Mutational analysis of a minibinder against the copper chaperone PCu(A)C

The target was the copper chaperone PCu(A)C from Geodermatophilaceae, or possibly one domain of it.

Target sequence: MTRSLLALPLAALVLTGCAGSGDLGQTAAEEAPGGETSAQVEVSKDVTVLRASIADASDGALDAGDDAVLRLDVQNAGPDDDTLQTVSGTGFGAVDAGPWTVPAEGVLHLGLDGTAAVVLPDTERPVAVGDEVEVTFVFDRSGEVTVTVPVTG

Starting binder sequence: DESLEEEINQSYWNLYDYYYENFAQQQQQQAQQQQQGQQGQQLTPEQKEQKRQFFKTFKLYNEALFDLRQKKKKKKKKQ

The predicted pose of the binder on its target:
Amino acid sequence: MTRSLLALPLAALVLTGCAGSGDLGQTAAEEAPGGETSAQVEVSKDVTVLRASIADASDGALDAGDDAVLRLDVQNAGPDDDTLQTVSGTGFGAVDAGPWTVPAEGVLHLGLDGTAAVVLPDTERPVAVGDEVEVTFVFDRSGEVTVTVPVTG
Amino acid sequence: DESLEEEINQSYWNLYDYYYENFAQQQQQQAQQQQQGQQGQQLTPEQKEQKRQFFKTFKLYNEALFDLRQKKKKKKKKQ
């Protein structure tokens, strides 16, 4: 007679998610502009780059010499910490930030919700919304990956 | 093949958005400010278990997506 003992709200939330999948599907896939205009790349089975995008800091374009703001999350589903050692954007100068710890069973947030973003400095040529930038991420444990990152407004 | 990948990817994003709204906003400031190690997370045992279940599921999705996309890369190289 202890129905409240089984009140694990998390289990109910999962079941509710399944029952309401139509509503959840509509909110995640088609109404999230960042989802369709951001990069997602599995670096390894443990570490994934998520929601990578370059936000245009000015009127829809970056001129040569301007800085770009790279935003992303790095999810580490593995049991060991990793380190994002360097980030470099093709056509940009050296990034003066990092390294960052990517915590085991956690997420490193860069530039989302007020966290510090990665600044790709001093672009060699103009970059506009709708362009793509090749960004290389070097992780100590997970290796190196080059991701095609969209420039969004 | 590709519809399976899209379904797994959609499920991954749904789970990630749910995790983000329930946990990551509260914890991201601590993780980003690693020099603030004095904070100690302050998760309850129930919250720690819930977080662990999320990452257990994340790992399954990450592995599936990684494997599917590696097969696509190998297939393209043979072309």

All structures and outcomes below were predicted by computation, and none was measured in the laboratory.

1. The first variant carried p.Tyr12Thr in the binder's first helix. The starting design could not be placed reliably on the target, so Tyr12 had no assignable partners. Predicted affinity was lower. The variant was equally hard to place, leaving the loss unexplained.

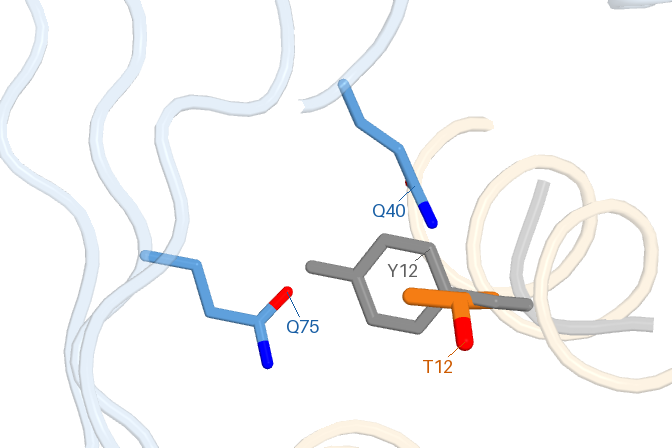
Close-up of p.Tyr12Thr near target Gln40 and Gln75, with the old side chain gray, the new one orange and target residues blue. In every panel, a dashed line is a polar contact in that particular model; the text counts only contacts that most of the models share.

2. In the second helix, p.Asn62Lys replaced another residue whose contacts were undefined. This variant scored below the starting design, which remained the incumbent. Again, no dependable pose was available to suggest a cause.

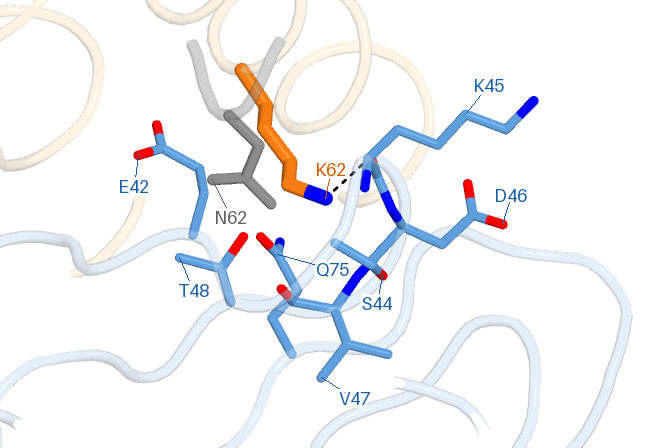
Close-up of p.Asn62Lys with target Lys45, Asp46 and Gln75.

3. The mutations p.Tyr18Val and p.Ala24Gln changed two first-helix residues, also without known partners. The pair was predicted to strengthen binding and was carried forward. A pose could now be discerned, but Val18 only grazed target Val14 and Gln24 made no consistent contact, so their own interactions hardly explained the gain.

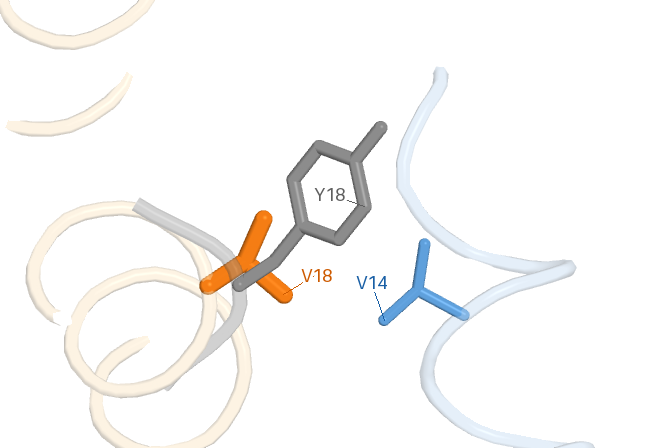
Close-up of p.Tyr18Val beside target Val14.

4. Next, p.Asp17Arg was combined with p.Phe55Met. Asp17 had brushed target Arg51, while Phe55 had rested on target Glu105, Gly106 and Val107. Predicted affinity was far lower than the incumbent's. The binder lost its defined placement, and this variant alone could not show which mutation was responsible.

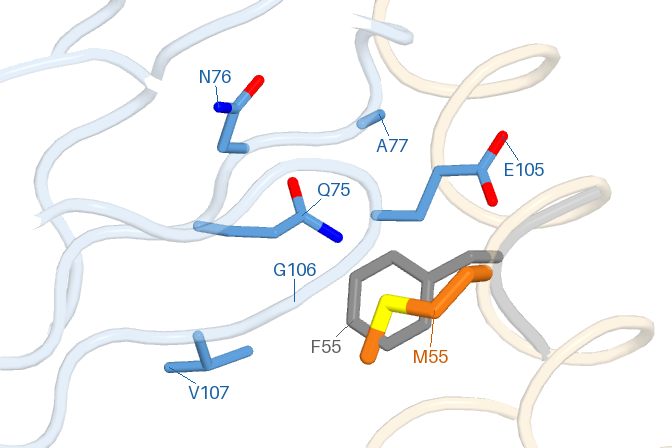
Close-up of p.Phe55Met with target Glu105, Gly106 and Val107.

5. On its own, p.Phe55Met removed the ring lying over target Glu105 to Val107. It was predicted to destabilize the complex severely. The pose again became uncertain, so this mutation sufficed to account for the previous loss. A flat, rigid ring probably covers the backbone exposed at a glycine better than flexible methionine does.

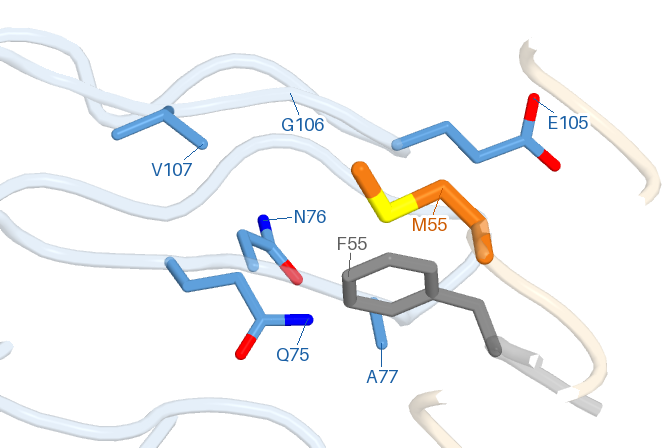
Close-up of p.Phe55Met with target Gln75 to Ala77 and Glu105 to Val107.

6. The mutations p.Lys51Met and p.Phe66Gln replaced a lysine at the edge of target Glu105 and a ring packed against target Ser44 and Lys45. The predicted effect was strongly negative. No reliable pose remained. Phe66 had made the more substantial contact and was the likelier cause, although the two were not separated here.

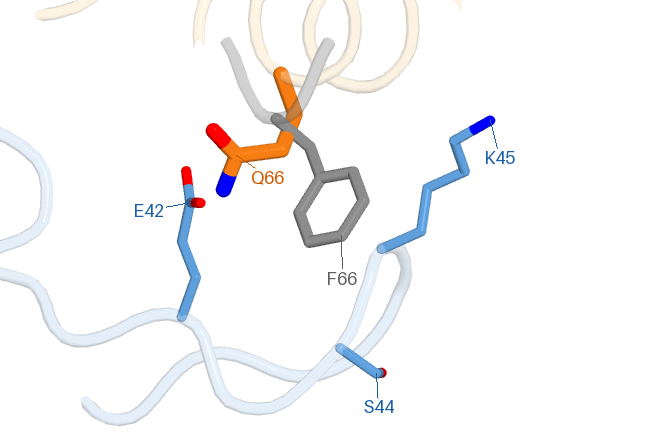
Close-up of p.Phe66Gln with target Glu42, Ser44 and Lys45.

7. Two first-helix tyrosines were changed by p.Tyr12Phe and p.Tyr20Leu. Tyr12 had packed on target Leu50 and Gln75, hydrogen-bonding to the latter, and Tyr20 had lain against target His109 and Leu112. The variant scored above the incumbent and replaced it. In a shifted pose, Phe12 stayed on Leu50, Leu20 lightly touched target Arg51, Asp73, His109 and Asp113, and binder Asn62 gained a hydrogen bond to the backbone of target Asp46. The hydroxyl at position 12 seemed dispensable, and the smaller leucine may have let the helices settle differently.

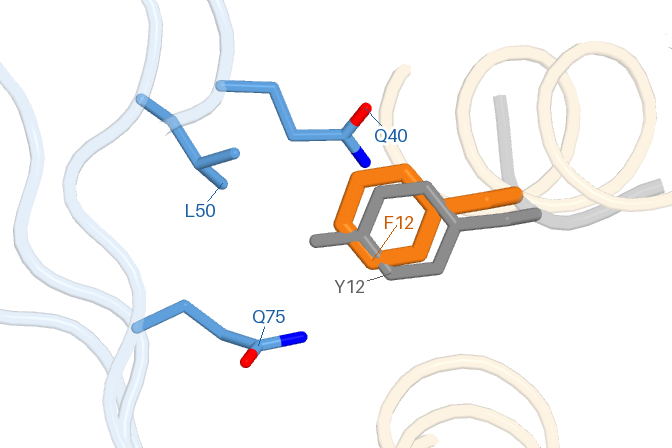
Close-up of p.Tyr12Phe with target Gln40, Leu50 and Gln75.

8. The pair p.Gln27Asp and p.Gln28Ile altered one glutamine that skimmed target Asp113 and another with no steady partner. Predicted affinity was higher, and both mutations were kept. Asp27 packed against and hydrogen-bonded to target His109, while Ile28 covered His109, Gly114 and Thr115. As the pose moved, binder Asp17 formed a salt bridge with target Arg51 and binder Gln32 bonded to the Gly114 backbone, although Phe23 left His109 and Asn62 lost its Asp46 bond. A hydrogen-bond acceptor beside a branched hydrophobic residue plausibly suited the histidine and adjoining loop.

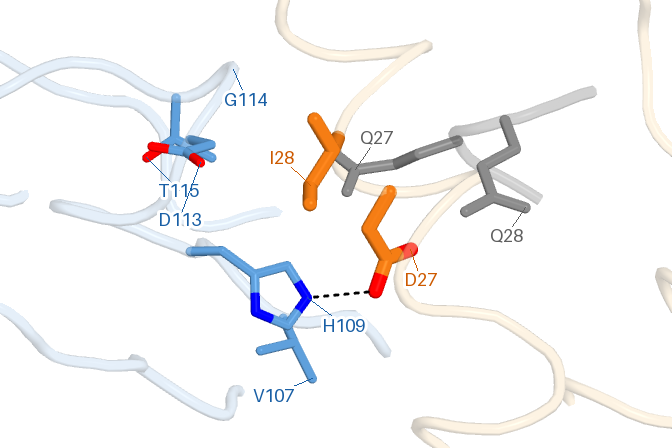
Close-up of p.Gln27Asp and p.Gln28Ile with target His109, Gly114 and Thr115.

9. The single mutation p.Asp17Arg reversed the charge of the residue salt-bridged to target Arg51. It was predicted to stabilize the complex, and the variant became the incumbent. Arg17 itself merely brushed target Glu31, but the binder shifted: Leu20 packed on Arg51, Gln24 hydrogen-bonded to it, and Trp13 gained a bond to target Gln40 as Arg69 lost one. Giving up the salt bridge may have freed Arg51 for these other partners.

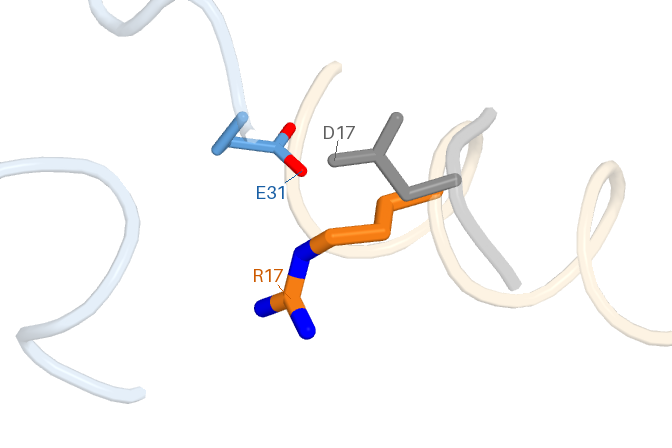
Close-up of p.Asp17Arg beside target Glu31.

10. The mutations p.Ile8Val and p.Tyr61Leu, one in each helix, affected residues with no lasting target contact. The predicted effect was positive, and both were retained. Neither new residue engaged the target, but the pose adjusted and binder Phe12 added packing on target Gln75. The benefit was presumably indirect, perhaps through how the helices fitted together.

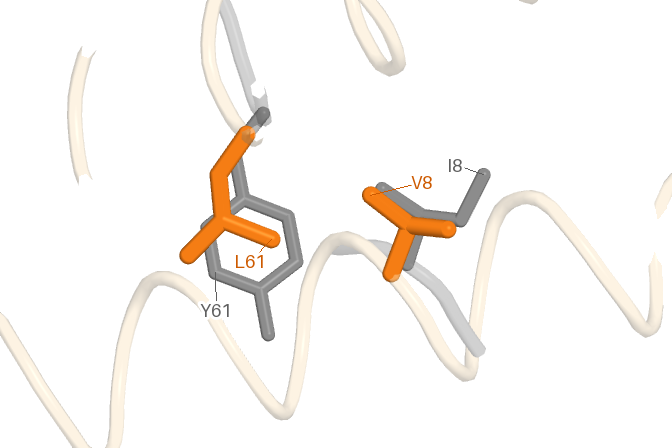
Close-up of p.Ile8Val and p.Tyr61Leu, with no target residue near enough to be drawn.

11. Adjacent rings were replaced by p.Phe54Leu and p.Phe55Met. Phe54 had no regular target partner, whereas Phe55 now spanned target Gln75, Asn76, Ala77, Glu105 and Gly106. The variant was predicted to weaken binding. Leu54 stayed clear of the target and Met55 held only Glu105 and Gly106, suggesting that the ring was needed to bridge both segments.

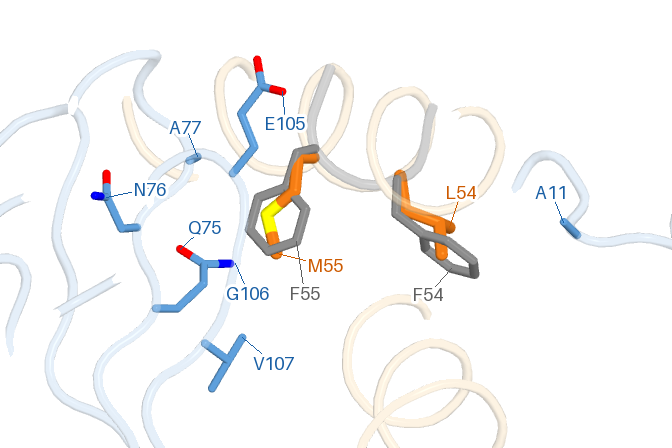
Close-up of p.Phe54Leu and p.Phe55Met with target Gln75 to Ala77 and Glu105 to Val107.

12. Here p.Asn14Asp, at a position without steady target contact, accompanied p.Phe55Met at the same bridging site. The variant scored far below the incumbent. Asp14 found no partner, and Met55 kept all the ring's neighbors except target Asn76. However, the pose shifted, binder Leu65 left target Glu42, and binder Asn62 lost the Asp46 backbone bond that the incumbent had regained. The damage apparently extended along the second helix.

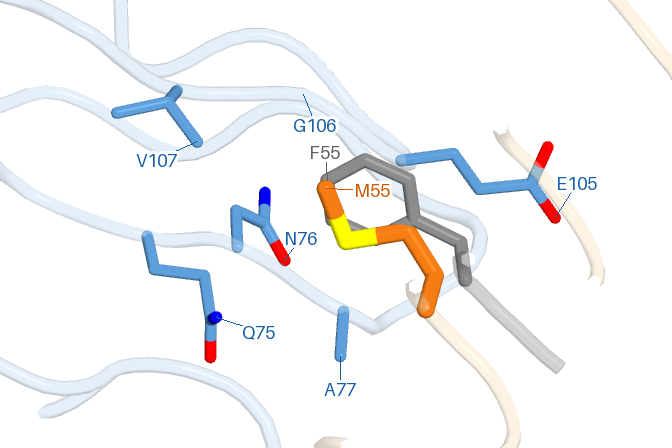
Close-up of p.Phe55Met with target Gln75, Asn76, Ala77 and Gly106.

13. The mutation p.Gln50Leu changed another residue that did not engage the target, while p.Phe55Met again replaced the bridging ring. Predicted affinity was much lower. Leu50 of the binder added no contact, Met55 reached neither target Gln75 nor Asn76, and binder Asn62 lost its bond to target Asp46. Poorer anchoring by methionine was again the likely cause.

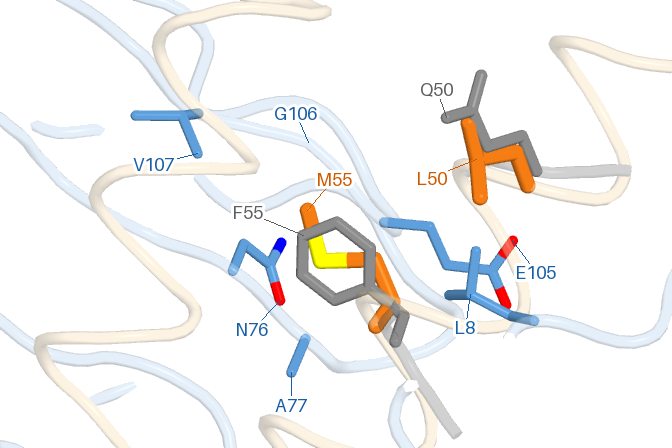
Close-up of p.Gln50Leu and p.Phe55Met with target Leu8, Ala77, Glu105 and Gly106.

14. In this variant p.Phe55Met was joined by p.Phe58Gln, which replaced a ring in light contact with target Gln75 and Ala77. The predicted effect was negative. Met55 missed target Asn76, while Gln58 packed on and hydrogen-bonded to Gln75. Binder Lys59 reached Ala77, and Asn62 traded its bonds with target Gln75 and Asp46 for the backbone of Ser44 and Lys45. These new contacts seemingly could not make up for those lost.

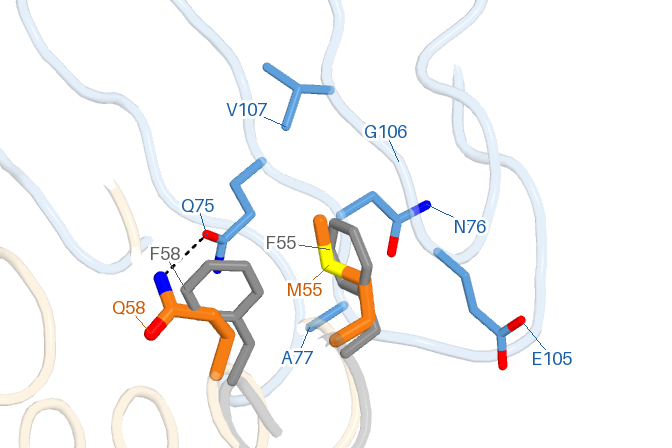
Close-up of p.Phe55Met and p.Phe58Gln with target Gln75, Ala77 and Gly106.

15. The mutations p.Lys59Trp and p.Leu65Lys replaced a lysine salt-bridged to target Asp46 and a leucine packed on target Glu42. Together they were predicted to weaken binding greatly. Trp59 hydrogen-bonded to Asp46 and lay on target Ala77, and Lys65 formed a salt bridge with Glu42. Yet binder Asn62 lost its backbone bond and Glu63 left target Lys45. The bulky, uncharged indole may have displaced the helix from this loop, though neither mutation was tried alone.

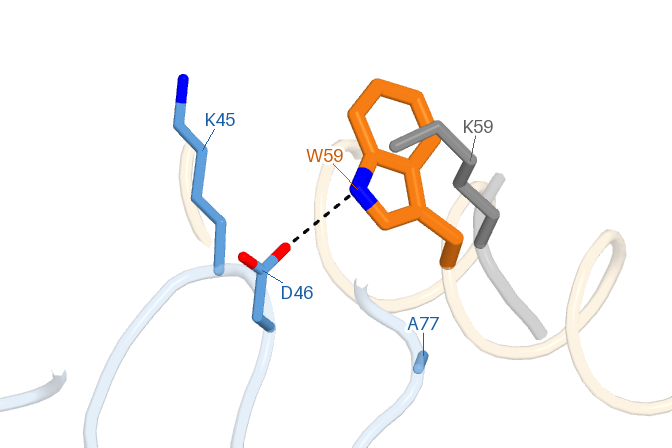
Close-up of p.Lys59Trp with target Lys45, Asp46 and Ala77.

16. Applied singly, p.Phe66Gln removed the ring covering target Glu42, Ser44 and Lys45. The variant scored below the incumbent. Gln66 retained only Glu42, and in the altered pose binder Trp13 lost target Pro33 and Gln40, while Tyr16 replaced Leu20 on target Arg51. The ring probably braced the whole binder by lying across the aliphatic parts of these polar residues.

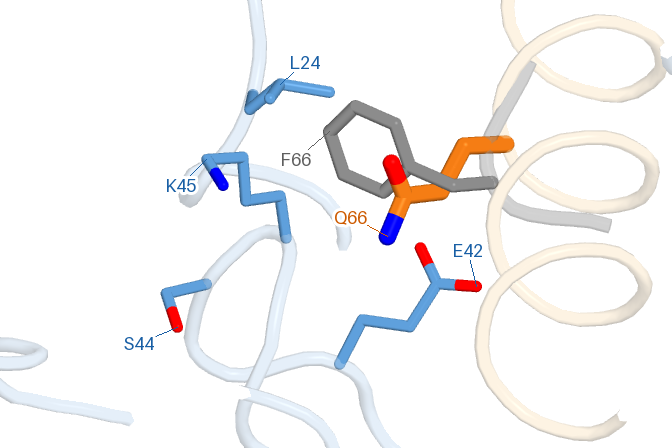
Close-up of p.Phe66Gln with target Glu42, Ser44 and Lys45.

17. The pair p.Phe12Ile and p.Asp27Glu changed the ring on target Leu50 and Gln75 and the aspartate bonded to target His109. It was predicted to destabilize the complex. Glu27 preserved the histidine interactions, but Ile12 had no steady contact and binder Asn62 lost its bond to target Asp46. Isoleucine's shorter reach was the more likely cause, although it was not isolated.

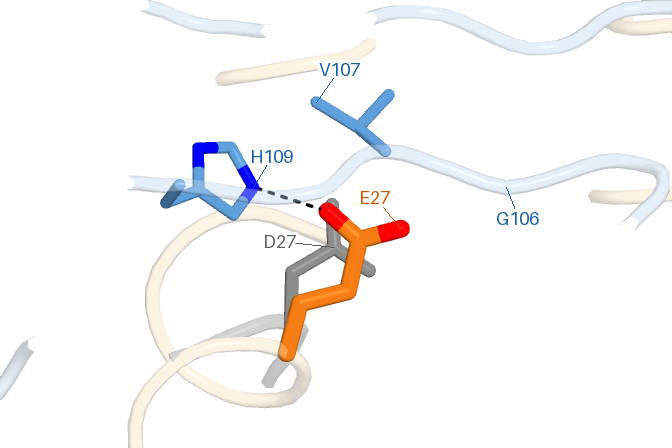
Close-up of p.Asp27Glu with target Gly106, Val107 and His109.

The best design overall was variant 10, which combined the mutations of variants 3, 7, 8, 9 and 10. It scored far above the starting design, and its interface was predicted with confidence.

Final binder sequence: DESLEEEVNQSFWNLYRVYLENFQQQDIQQAQQQQQGQQGQQLTPEQKEQKRQFFKTFKLLNEALFDLRQKKKKKKKKQ

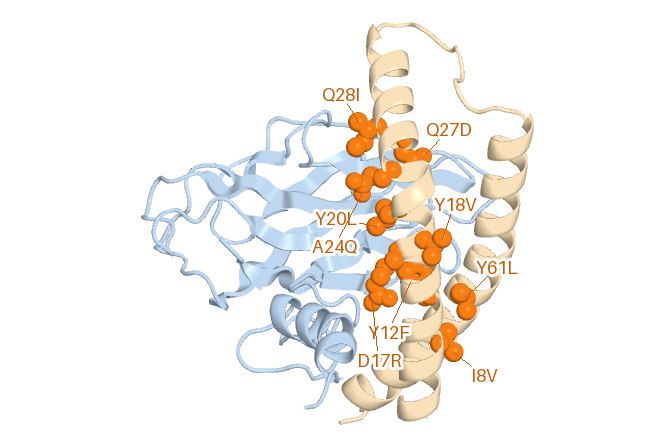
The final complex, with the target pale blue, the binder pale orange and side chains that differ from the start shown as orange spheres.

The predictions favor aromatic rings laid across this largely polar target: binder Phe55 between the Gln75 and Gly106 segments, Phe66 over Glu42, Ser44 and Lys45, and Phe12 and Trp13 on Leu50. Around target His109 they favor an acceptor such as aspartate at position 27 and a branched hydrophobic residue at 28, while target Arg51 appears well served by Leu20 and Gln24. On the second helix, the preferred model pairs Lys59, Asp67 and Arg69 with target Asp46, Lys45 and Glu42, respectively, and uses Asn62 to bond to Gln75 and the Asp46 backbone.

The predictions argue against methionine at binder position 55, which scored lower in every combination, against glutamine at 66 and, less certainly, against non-aromatic residues at 12 or tryptophan at 59. They also discourage judging a design by one salt bridge, since position 17 was predicted to do better as arginine than as the aspartate paired with target Arg51.